Editing a nanobody against a COQ10 START domain protein

The starting design is a nanobody modelled against a mostly helical patch of Coenzyme Q-binding protein COQ10 START domain-containing protein. All structures and effects on binding here are a prediction model's presumably reasonable guesses, not measurements.

Target sequence: MPSVYLLQQTQFIPAPLEVVWDFFSNPNNLERITPAYMRFRVTSPPYEGRVYPGQMITYTVCPIARIPMEWVTEITHVQQHDYFVDEQRVGPYRLWHHGHHFVEVPGGVQMQDTVHYRLPLGWLGRLAHVLFVRRQLENIFAYRLRVVEDLFGK

Starting nanobody: QVQLQESGGGLVQPGGSLRLSCAASGRTPPPENMGWFRQAPGKGREFVASINWNSGSTDYTDSVKGRFTISRDNAKNTMYLQMNNLKPEDTATYYCARSPLSTGKRKESYYFHWGQGTQVTVSS

Co-folded model of the target and the binder:
């Protein structure tokens, strides 16, 4: 139980569902909502479209100490205008499962991020989580919230 | 917060020309698309032209093709609309707008920052 963690964030976006979906389901927008210090950069071939099941997206990121790491994501599930899931295939986590859910509500869209993650290295990973990993993830999602507010409003 | 300010509107005779400007200020991540929309009295706002900020790719509604030219100056954070051979039916309030998406170039609902508008009146 303690080795698989859960992070959830909900955000209201005052925009039509089609617009919100088009933004978040386009992998090219990932860099725009990620903090600069992570040096997030998509390295897979350019793609002009929406996510689809089985899609492999590769990128580099510096989550810790400005050390570049490879990250390979598979988009495992897509239900248009409803949700999609990305999962790490190569990267720093033992488990990374990120659900993106979109619910139409009065005035816009309620977006929910649900991340299940597990750190490597057993008790050393749990120690790292207590000391800094949880907070870094929270900071990343707080940054994402602010950028989305700047783009779409509150 | 980005703020958009249009300028260059006015009264002109049919066949005349005007150049509209849209200056962006404030904290601004680069847009994906910027566009011009117009609204005549008693009508909905309609798409006029758009430009992709990075590539410079343009799109125009059919009624203005060949007469209007959209352009941008990235260094000045300014978009322009050169309007030639103006017709009475071009009379409207012109709004510049900014979109965080590369899709929906013609759709008002894809634009999330708008200027106050500038009046263009084409009358003899």
């Amino acid at each position: 139980m303690p080795s698989v963690y859960l992070l959830q964030q909900t955000q209201f976006i005052p925009a039509p569902l089609e617009v919100v979906w088009d933004f978040f389901s386009n992998p090219n927008n990932l860099e725009r909502i990620t903090p600069a210090y992570m040096r997030f950069r998509v390295t897979s071939p350019p793609y002009e479209g929406r996510v689809y099941p089985g899609q492999m997206i590769t990128y580099t990121v510096c989550p810790i100490a400005r050390i570049p790491m490879e990250w390979v994501t598979e988009i495992t599930h897509v239900q248009q205008h409803d949700y999609f899931v990305d999962e790490q295939r190569v990267g720093p986590y033992r488990l990374w499962h990120h659900g993106h859910h979109f619910v139409e509500v009065p005035g816009g869209v309620q977006m929910q991020d649900t991340v299940h993650y597990r750190l490597p290295l057993g008790w050393l990973g749990r120690l790292a989580h207590v000391l800094f990993v949880r907070r870094q993830l929270e900071n990343i999602f707080a940054y994402r919230l602010r950028v989305v507010e700047d783009l779409f409003g509150k | 917060q980005v703020q958009l300010q249009e300028s260059g509107g006015g009264l002109v005779q049919p066949g005349g020309s005007l150049r509209l400007s849209c200056a962006a200020s404030g904290r601004t991540p680069p847009p994906e698309n910027m566009g011009w929309f117009r609204q005549a009295p008693g009508k909905g706002r309609e798409f006029v032209a758009s430009i992709n900020w990075n590539s410079g790719s343009t799109d125009y509604t059919d009624s203005v093709k060949g007469r209007f030219t959209i352009s941008r100056d990235n260094a000045k954070n300014t978009m322009y609309l050169q309007m030639n051979n103006l017709k009475p039916e071009d009379t409207a309030t012109y709004y510049c707008a900014r979109s965080p998406l590369s899709t929906g170039k013609r759709k008002e609902s894809y634009y999330f920052h708008w200027g106050q508008g500038t009046q263009v009146t084409v009358s003899s």

Numbering is sequential along each chain. The binder's CDR3 loop lays P100, L101 and F112 over a hydrophobic surface formed by target A15, V19, F23, L151 and F152. Around it, binder R27, E32 and K107 form salt bridges with target D150, R32 and E18, respectively, while binder Y110 hydrogen-bonds to target E18 and D22. This design is the first incumbent, the best so far, which each step edits and is judged against.

1. P to F at position 29, in CDR1, is expected to leave affinity about unchanged. The proline grazes target L151, whereas the phenylalanine rests against target D150, a contact that brings no evident benefit. The incumbent stays.

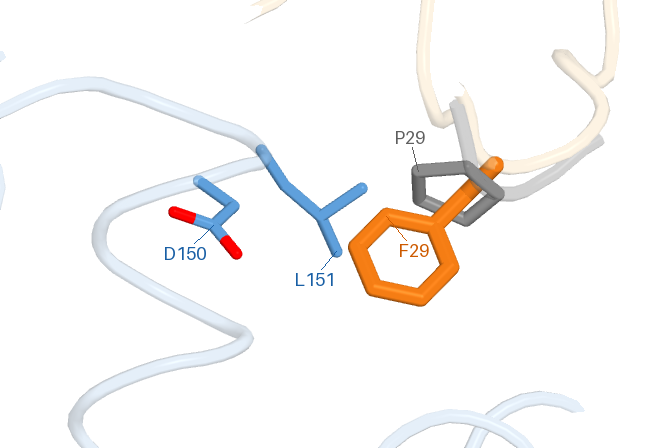
P to F at position 29 near target D150 and L151, with the old side chain gray, the new one orange and target residues blue. In every panel, a dashed line is a polar contact in that particular model; only those that persist from model to model count as bonds in the text.

2. P to L at position 100 is expected to reduce affinity sharply. The proline sits against target L151 and F152 and makes a backbone hydrogen bond to target R32; with leucine, the binder cannot be placed reliably. Proline's compact ring restricts the backbone and may hold CDR3 in a shape that fits. The edit is dropped.

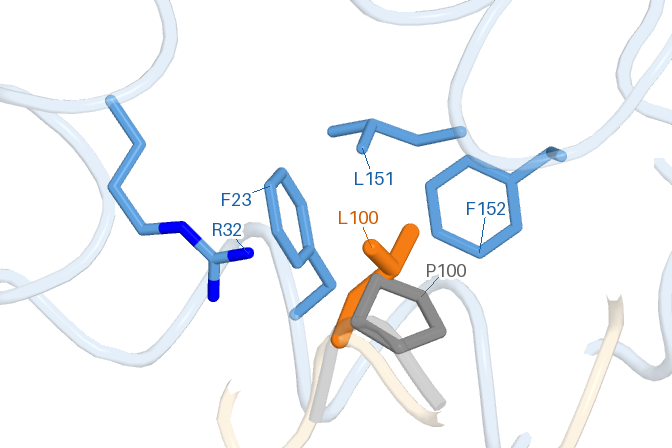
P to L at position 100, with target F23, R32, L151 and F152.

3. This step combines P to D at position 100, L to V at 101 and S to P at 109, and predicted affinity falls steeply. No dependable pose emerges. A charge beside target L151 and F152, a shorter reach toward target V19 and F23, or a stiffened loop could each contribute. None is kept.

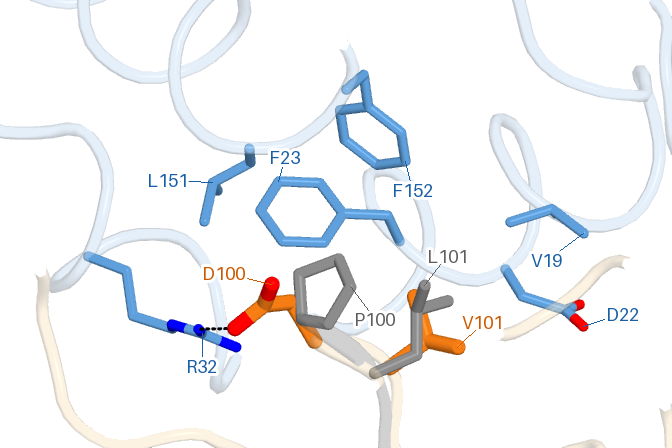
P to D at position 100 and L to V at 101, with target V19, D22, F23, R32, L151 and F152.

4. F to I at position 112 is expected to enhance affinity, giving a new incumbent. Isoleucine touches the same target residues, A15, V19 and F152, while binder L101 loses target F152 and binder Y110 loses its hydrogen bond to target E18 and its contact with V19. The smaller side chain may fit more comfortably, but the contacts do not explain the gain.

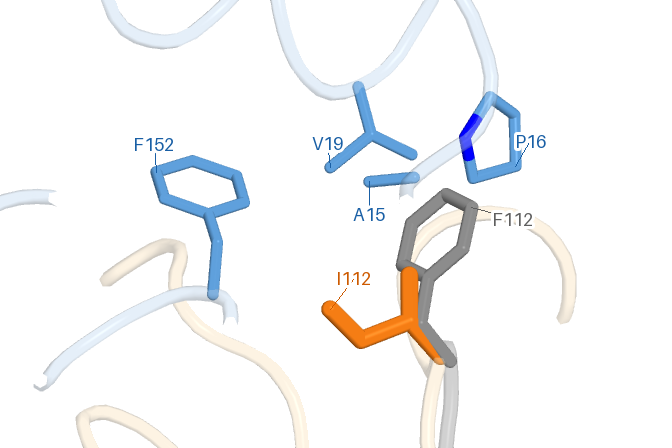
F to I at position 112 by target A15, P16, V19 and F152, with the old binder laid onto the new pose.

5. Together, P to I at position 29, L to Y at 101 and S to E at 109 are expected to reduce affinity greatly, and are discarded. The pose becomes uncertain. Tyrosine may crowd leucine's site on target V19, D22 and F23, and glutamate may be repelled by target E18, which the serine only brushes.

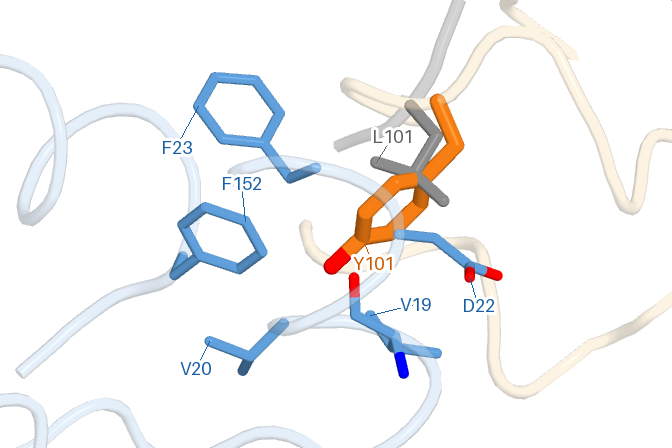
L to Y at position 101, with target V19, V20, D22, F23 and F152.

6. With R to H at position 27, P to W at 100 and L to V at 101, expected affinity drops far below the incumbent's. There is no trustworthy pose to inspect. The edits replace both the salt-bridge partner of target D150 and the central hydrophobic pair, so the blame cannot be divided. The incumbent stands.

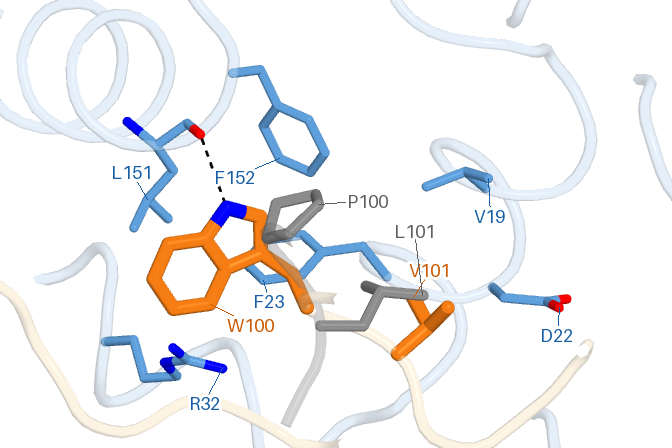
P to W at position 100 and L to V at 101, with target V19, D22, F23, R32, L151 and F152.

7. E to I at position 32 with P to A at 100 is expected to reduce affinity. Binder I32 still touches target R32 but cannot form the salt bridge. Alanine keeps the backbone hydrogen bond to that arginine but loses proline's packing against target V19 and F152. Contacts regained by binder L101 and Y110 apparently fail to compensate, and both edits are dropped.

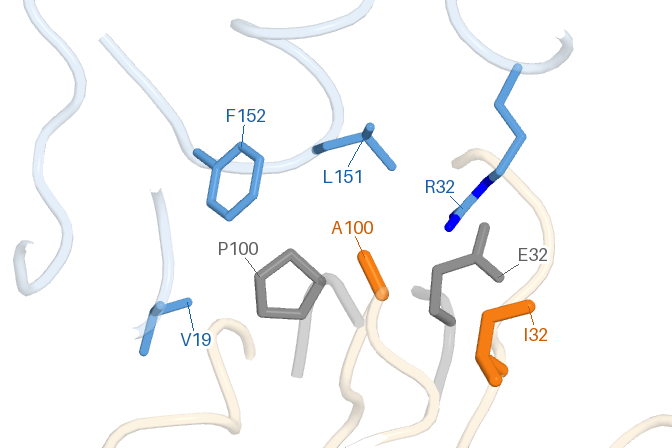
P to A at position 100 and E to I at 32, with target V19, R32, L151 and F152.

8. Pairing P to F at position 29 with P to G at 30 is expected to enhance affinity, and both edits join the incumbent. The prolines touch target D150 and, faintly, L151; neither replacement holds a lasting contact. Binder P31 takes over from E32 in packing against target R32. Since the phenylalanine alone is neutral in step 1, glycine may be letting CDR1 resettle, though it is not tested separately.

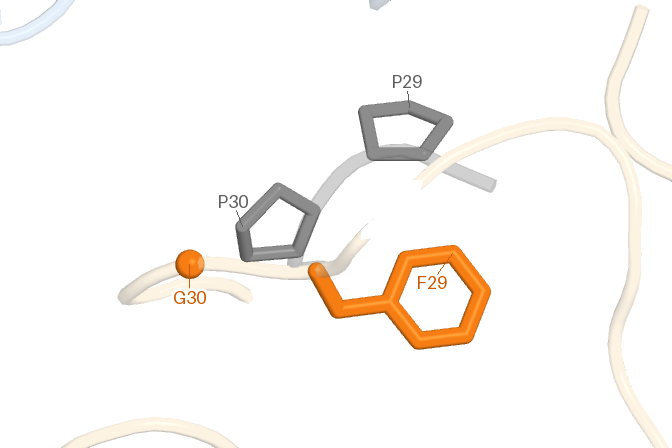
P to F at position 29 and P to G at 30, with the old binder laid onto the new pose and no target residue close enough to draw.

9. L to F at position 101 lowers predicted affinity, so the incumbent keeps leucine. The ring meets the same target residues, V19, D22 and F23, but binder P100 and I112 lose target V19, and binder Y110 loses target E18. The extra bulk seems to displace its neighbours.

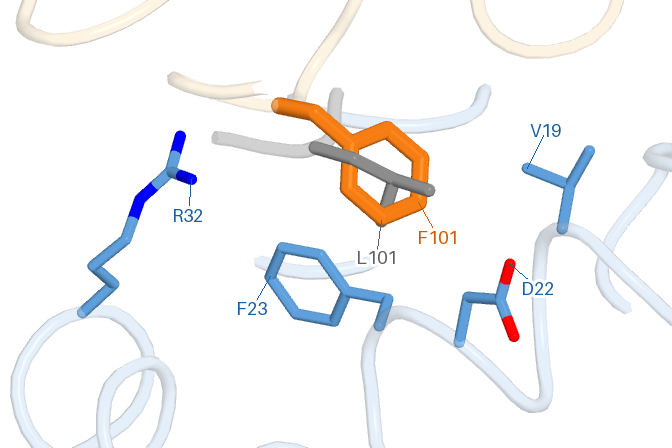
L to F at position 101, with target V19, D22, F23 and R32.

10. Combining L to F at position 101, K to S at 107 and I to A at 112 is expected to reduce affinity severely. The pose shifts, and although the phenylalanine now also reaches target F152, serine forfeits the salt bridge to target E18 and alanine loses target A15 and V19. Either shortening could matter. The variant is set aside.

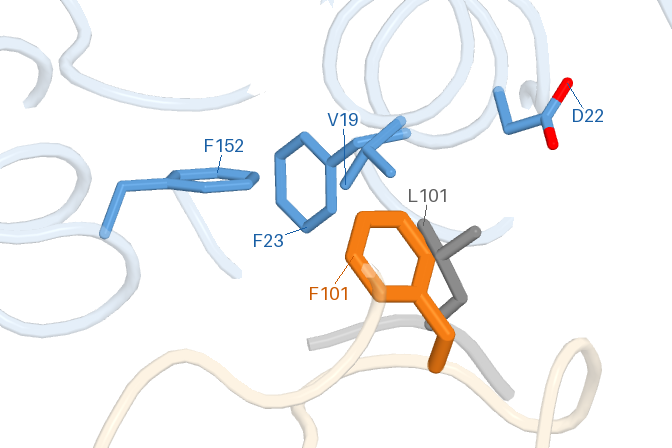
L to F at position 101, with target V19, D22, F23 and F152.

11. L to F at position 101, S to T at 102 and G to D at 104 are together expected to enhance affinity, and all are carried forward. Phenylalanine keeps leucine's partners, threonine reaches target R32 where serine does not, and position 104 still makes no stable contact. Binder P100 gains target L151 and binder H113 gains target F152, though some other packing is lost. Given step 9, T102, D104 or both probably offset the ring's cost or help accommodate it.

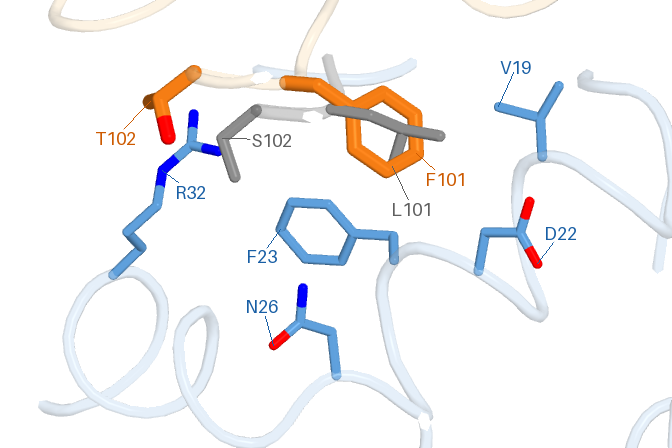
L to F at position 101 and S to T at 102, with target V19, D22, F23, N26 and R32.

12. I to L at position 112 brings a large predicted loss of affinity and is rejected. Isoleucine by now touches only target F152; leucine adds target V19, while binder R27 loses a hydrogen bond to the backbone of target D150. These changes hardly explain so large a loss, but the difference between isomers suggests that shape matters here.

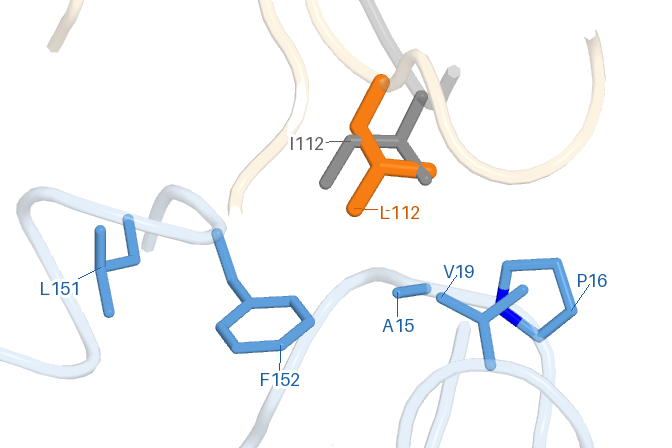
I to L at position 112, with target A15, P16, V19, L151 and F152.

13. P to G at position 100, F to M at 101 and S to I at 109 are expected to reduce affinity heavily. The binder finds no convincing placement. Trading two rings for flexible residues may loosen the segment covering target V19, F23, L151 and F152, although no edit is isolated. The incumbent remains.

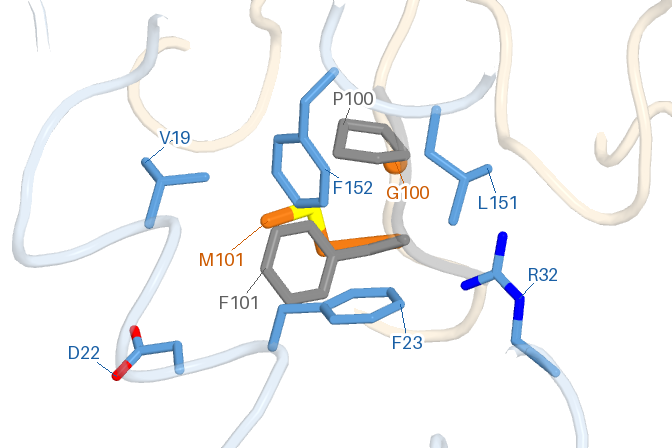
F to M at position 101 and P to G at 100, laid onto the earlier design's pose, with target V19, D22, F23, R32, L151 and F152.

14. After P to G at position 31, expected affinity is much the same. The proline only skims target R32, so glycine's lack of contact presumably costs little. The incumbent is retained.

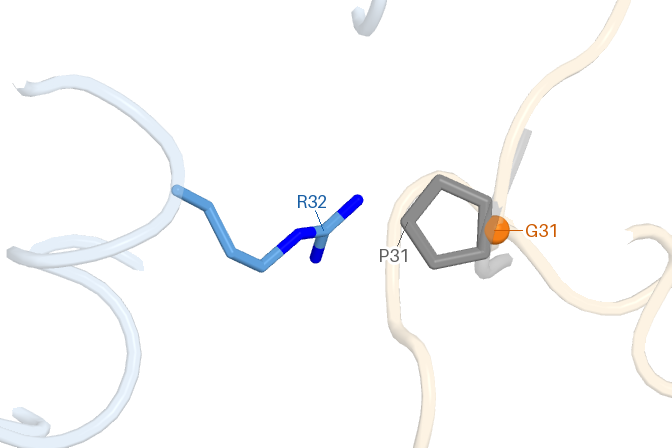
P to G at position 31, with target R32.

15. P to I at position 100 with I to N at 112 is expected to reduce affinity by a wide margin, and neither is adopted. Binder I100 keeps the backbone hydrogen bond to target R32 and the contact with F152, but trades target L151 for F23. Asparagine exchanges packing against target F152 for a hydrogen bond to the backbone of target L151. Lost rigidity, lost hydrophobic cover or both may be responsible.

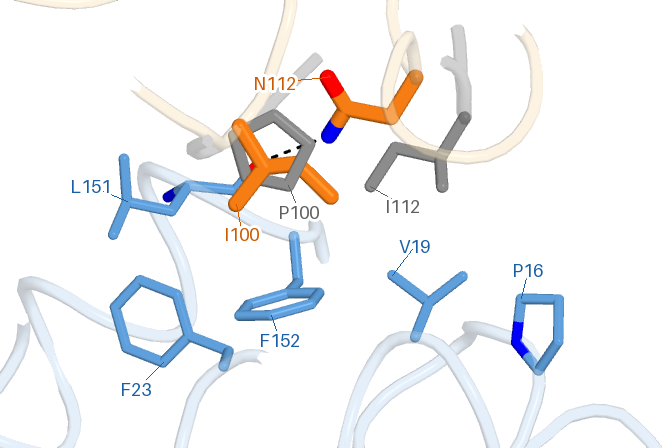
P to I at position 100 and I to N at 112, with target P16, V19, F23, L151 and F152.

16. K to E at position 107 is expected to reduce affinity, so lysine stays. It forms a salt bridge with target E18 despite lying near the positive target R50, whereas glutamate engages neither. Binder R27 and R98 also lose hydrogen bonds to the target backbone. Attraction to target E18 appears to outweigh repulsion from R50.

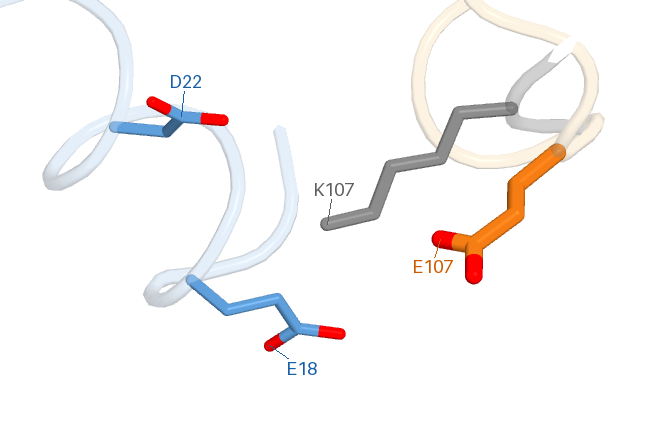
K to E at position 107, with target E18 and D22.

The best design is the incumbent from step 11, with predicted affinity far above that of the start. It carries F29, G30, F101, T102, D104 and I112.

Final nanobody: QVQLQESGGGLVQPGGSLRLSCAASGRTFGPENMGWFRQAPGKGREFVASINWNSGSTDYTDSVKGRFTISRDNAKNTMYLQMNNLKPEDTATYYCARSPFTTDKRKESYYIHWGQGTQVTVSS

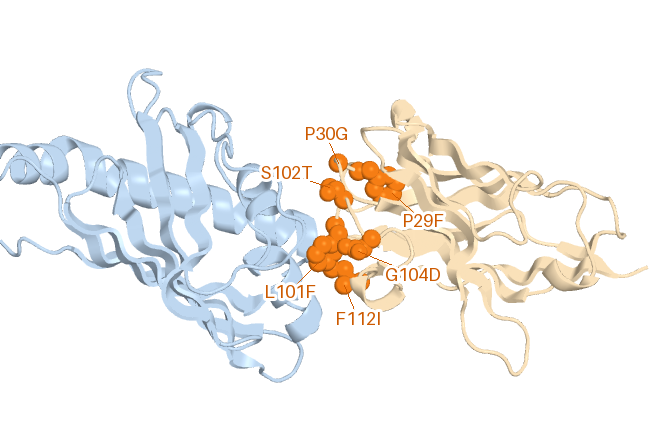
The final complex, with the target pale blue, the binder pale orange and side chains that differ from the start as orange spheres.

The predictions favor a binder whose CDR3 closely covers target V19, F23, L151 and F152. They prefer proline at binder position 100, where every variant replacing it fares worse, and isoleucine at 112, ahead of both phenylalanine and leucine. Position 101 suits a hydrophobic side chain: leucine, or phenylalanine when accompanied by T102 and D104.

At the rim, the favored design keeps positive R27 and K107 opposite target D150 and E18, with hydrogen bonds from binder Y110 to target D22 and from binder R98 to the backbone of target L151. Binder positions 29 to 31 appear more forgiving. The predictions argue against reversing the charge at 107 and, less directly, against small or polar residues at 112. An added contact is not enough to make an edit worthwhile, since what its neighbours lose may matter more.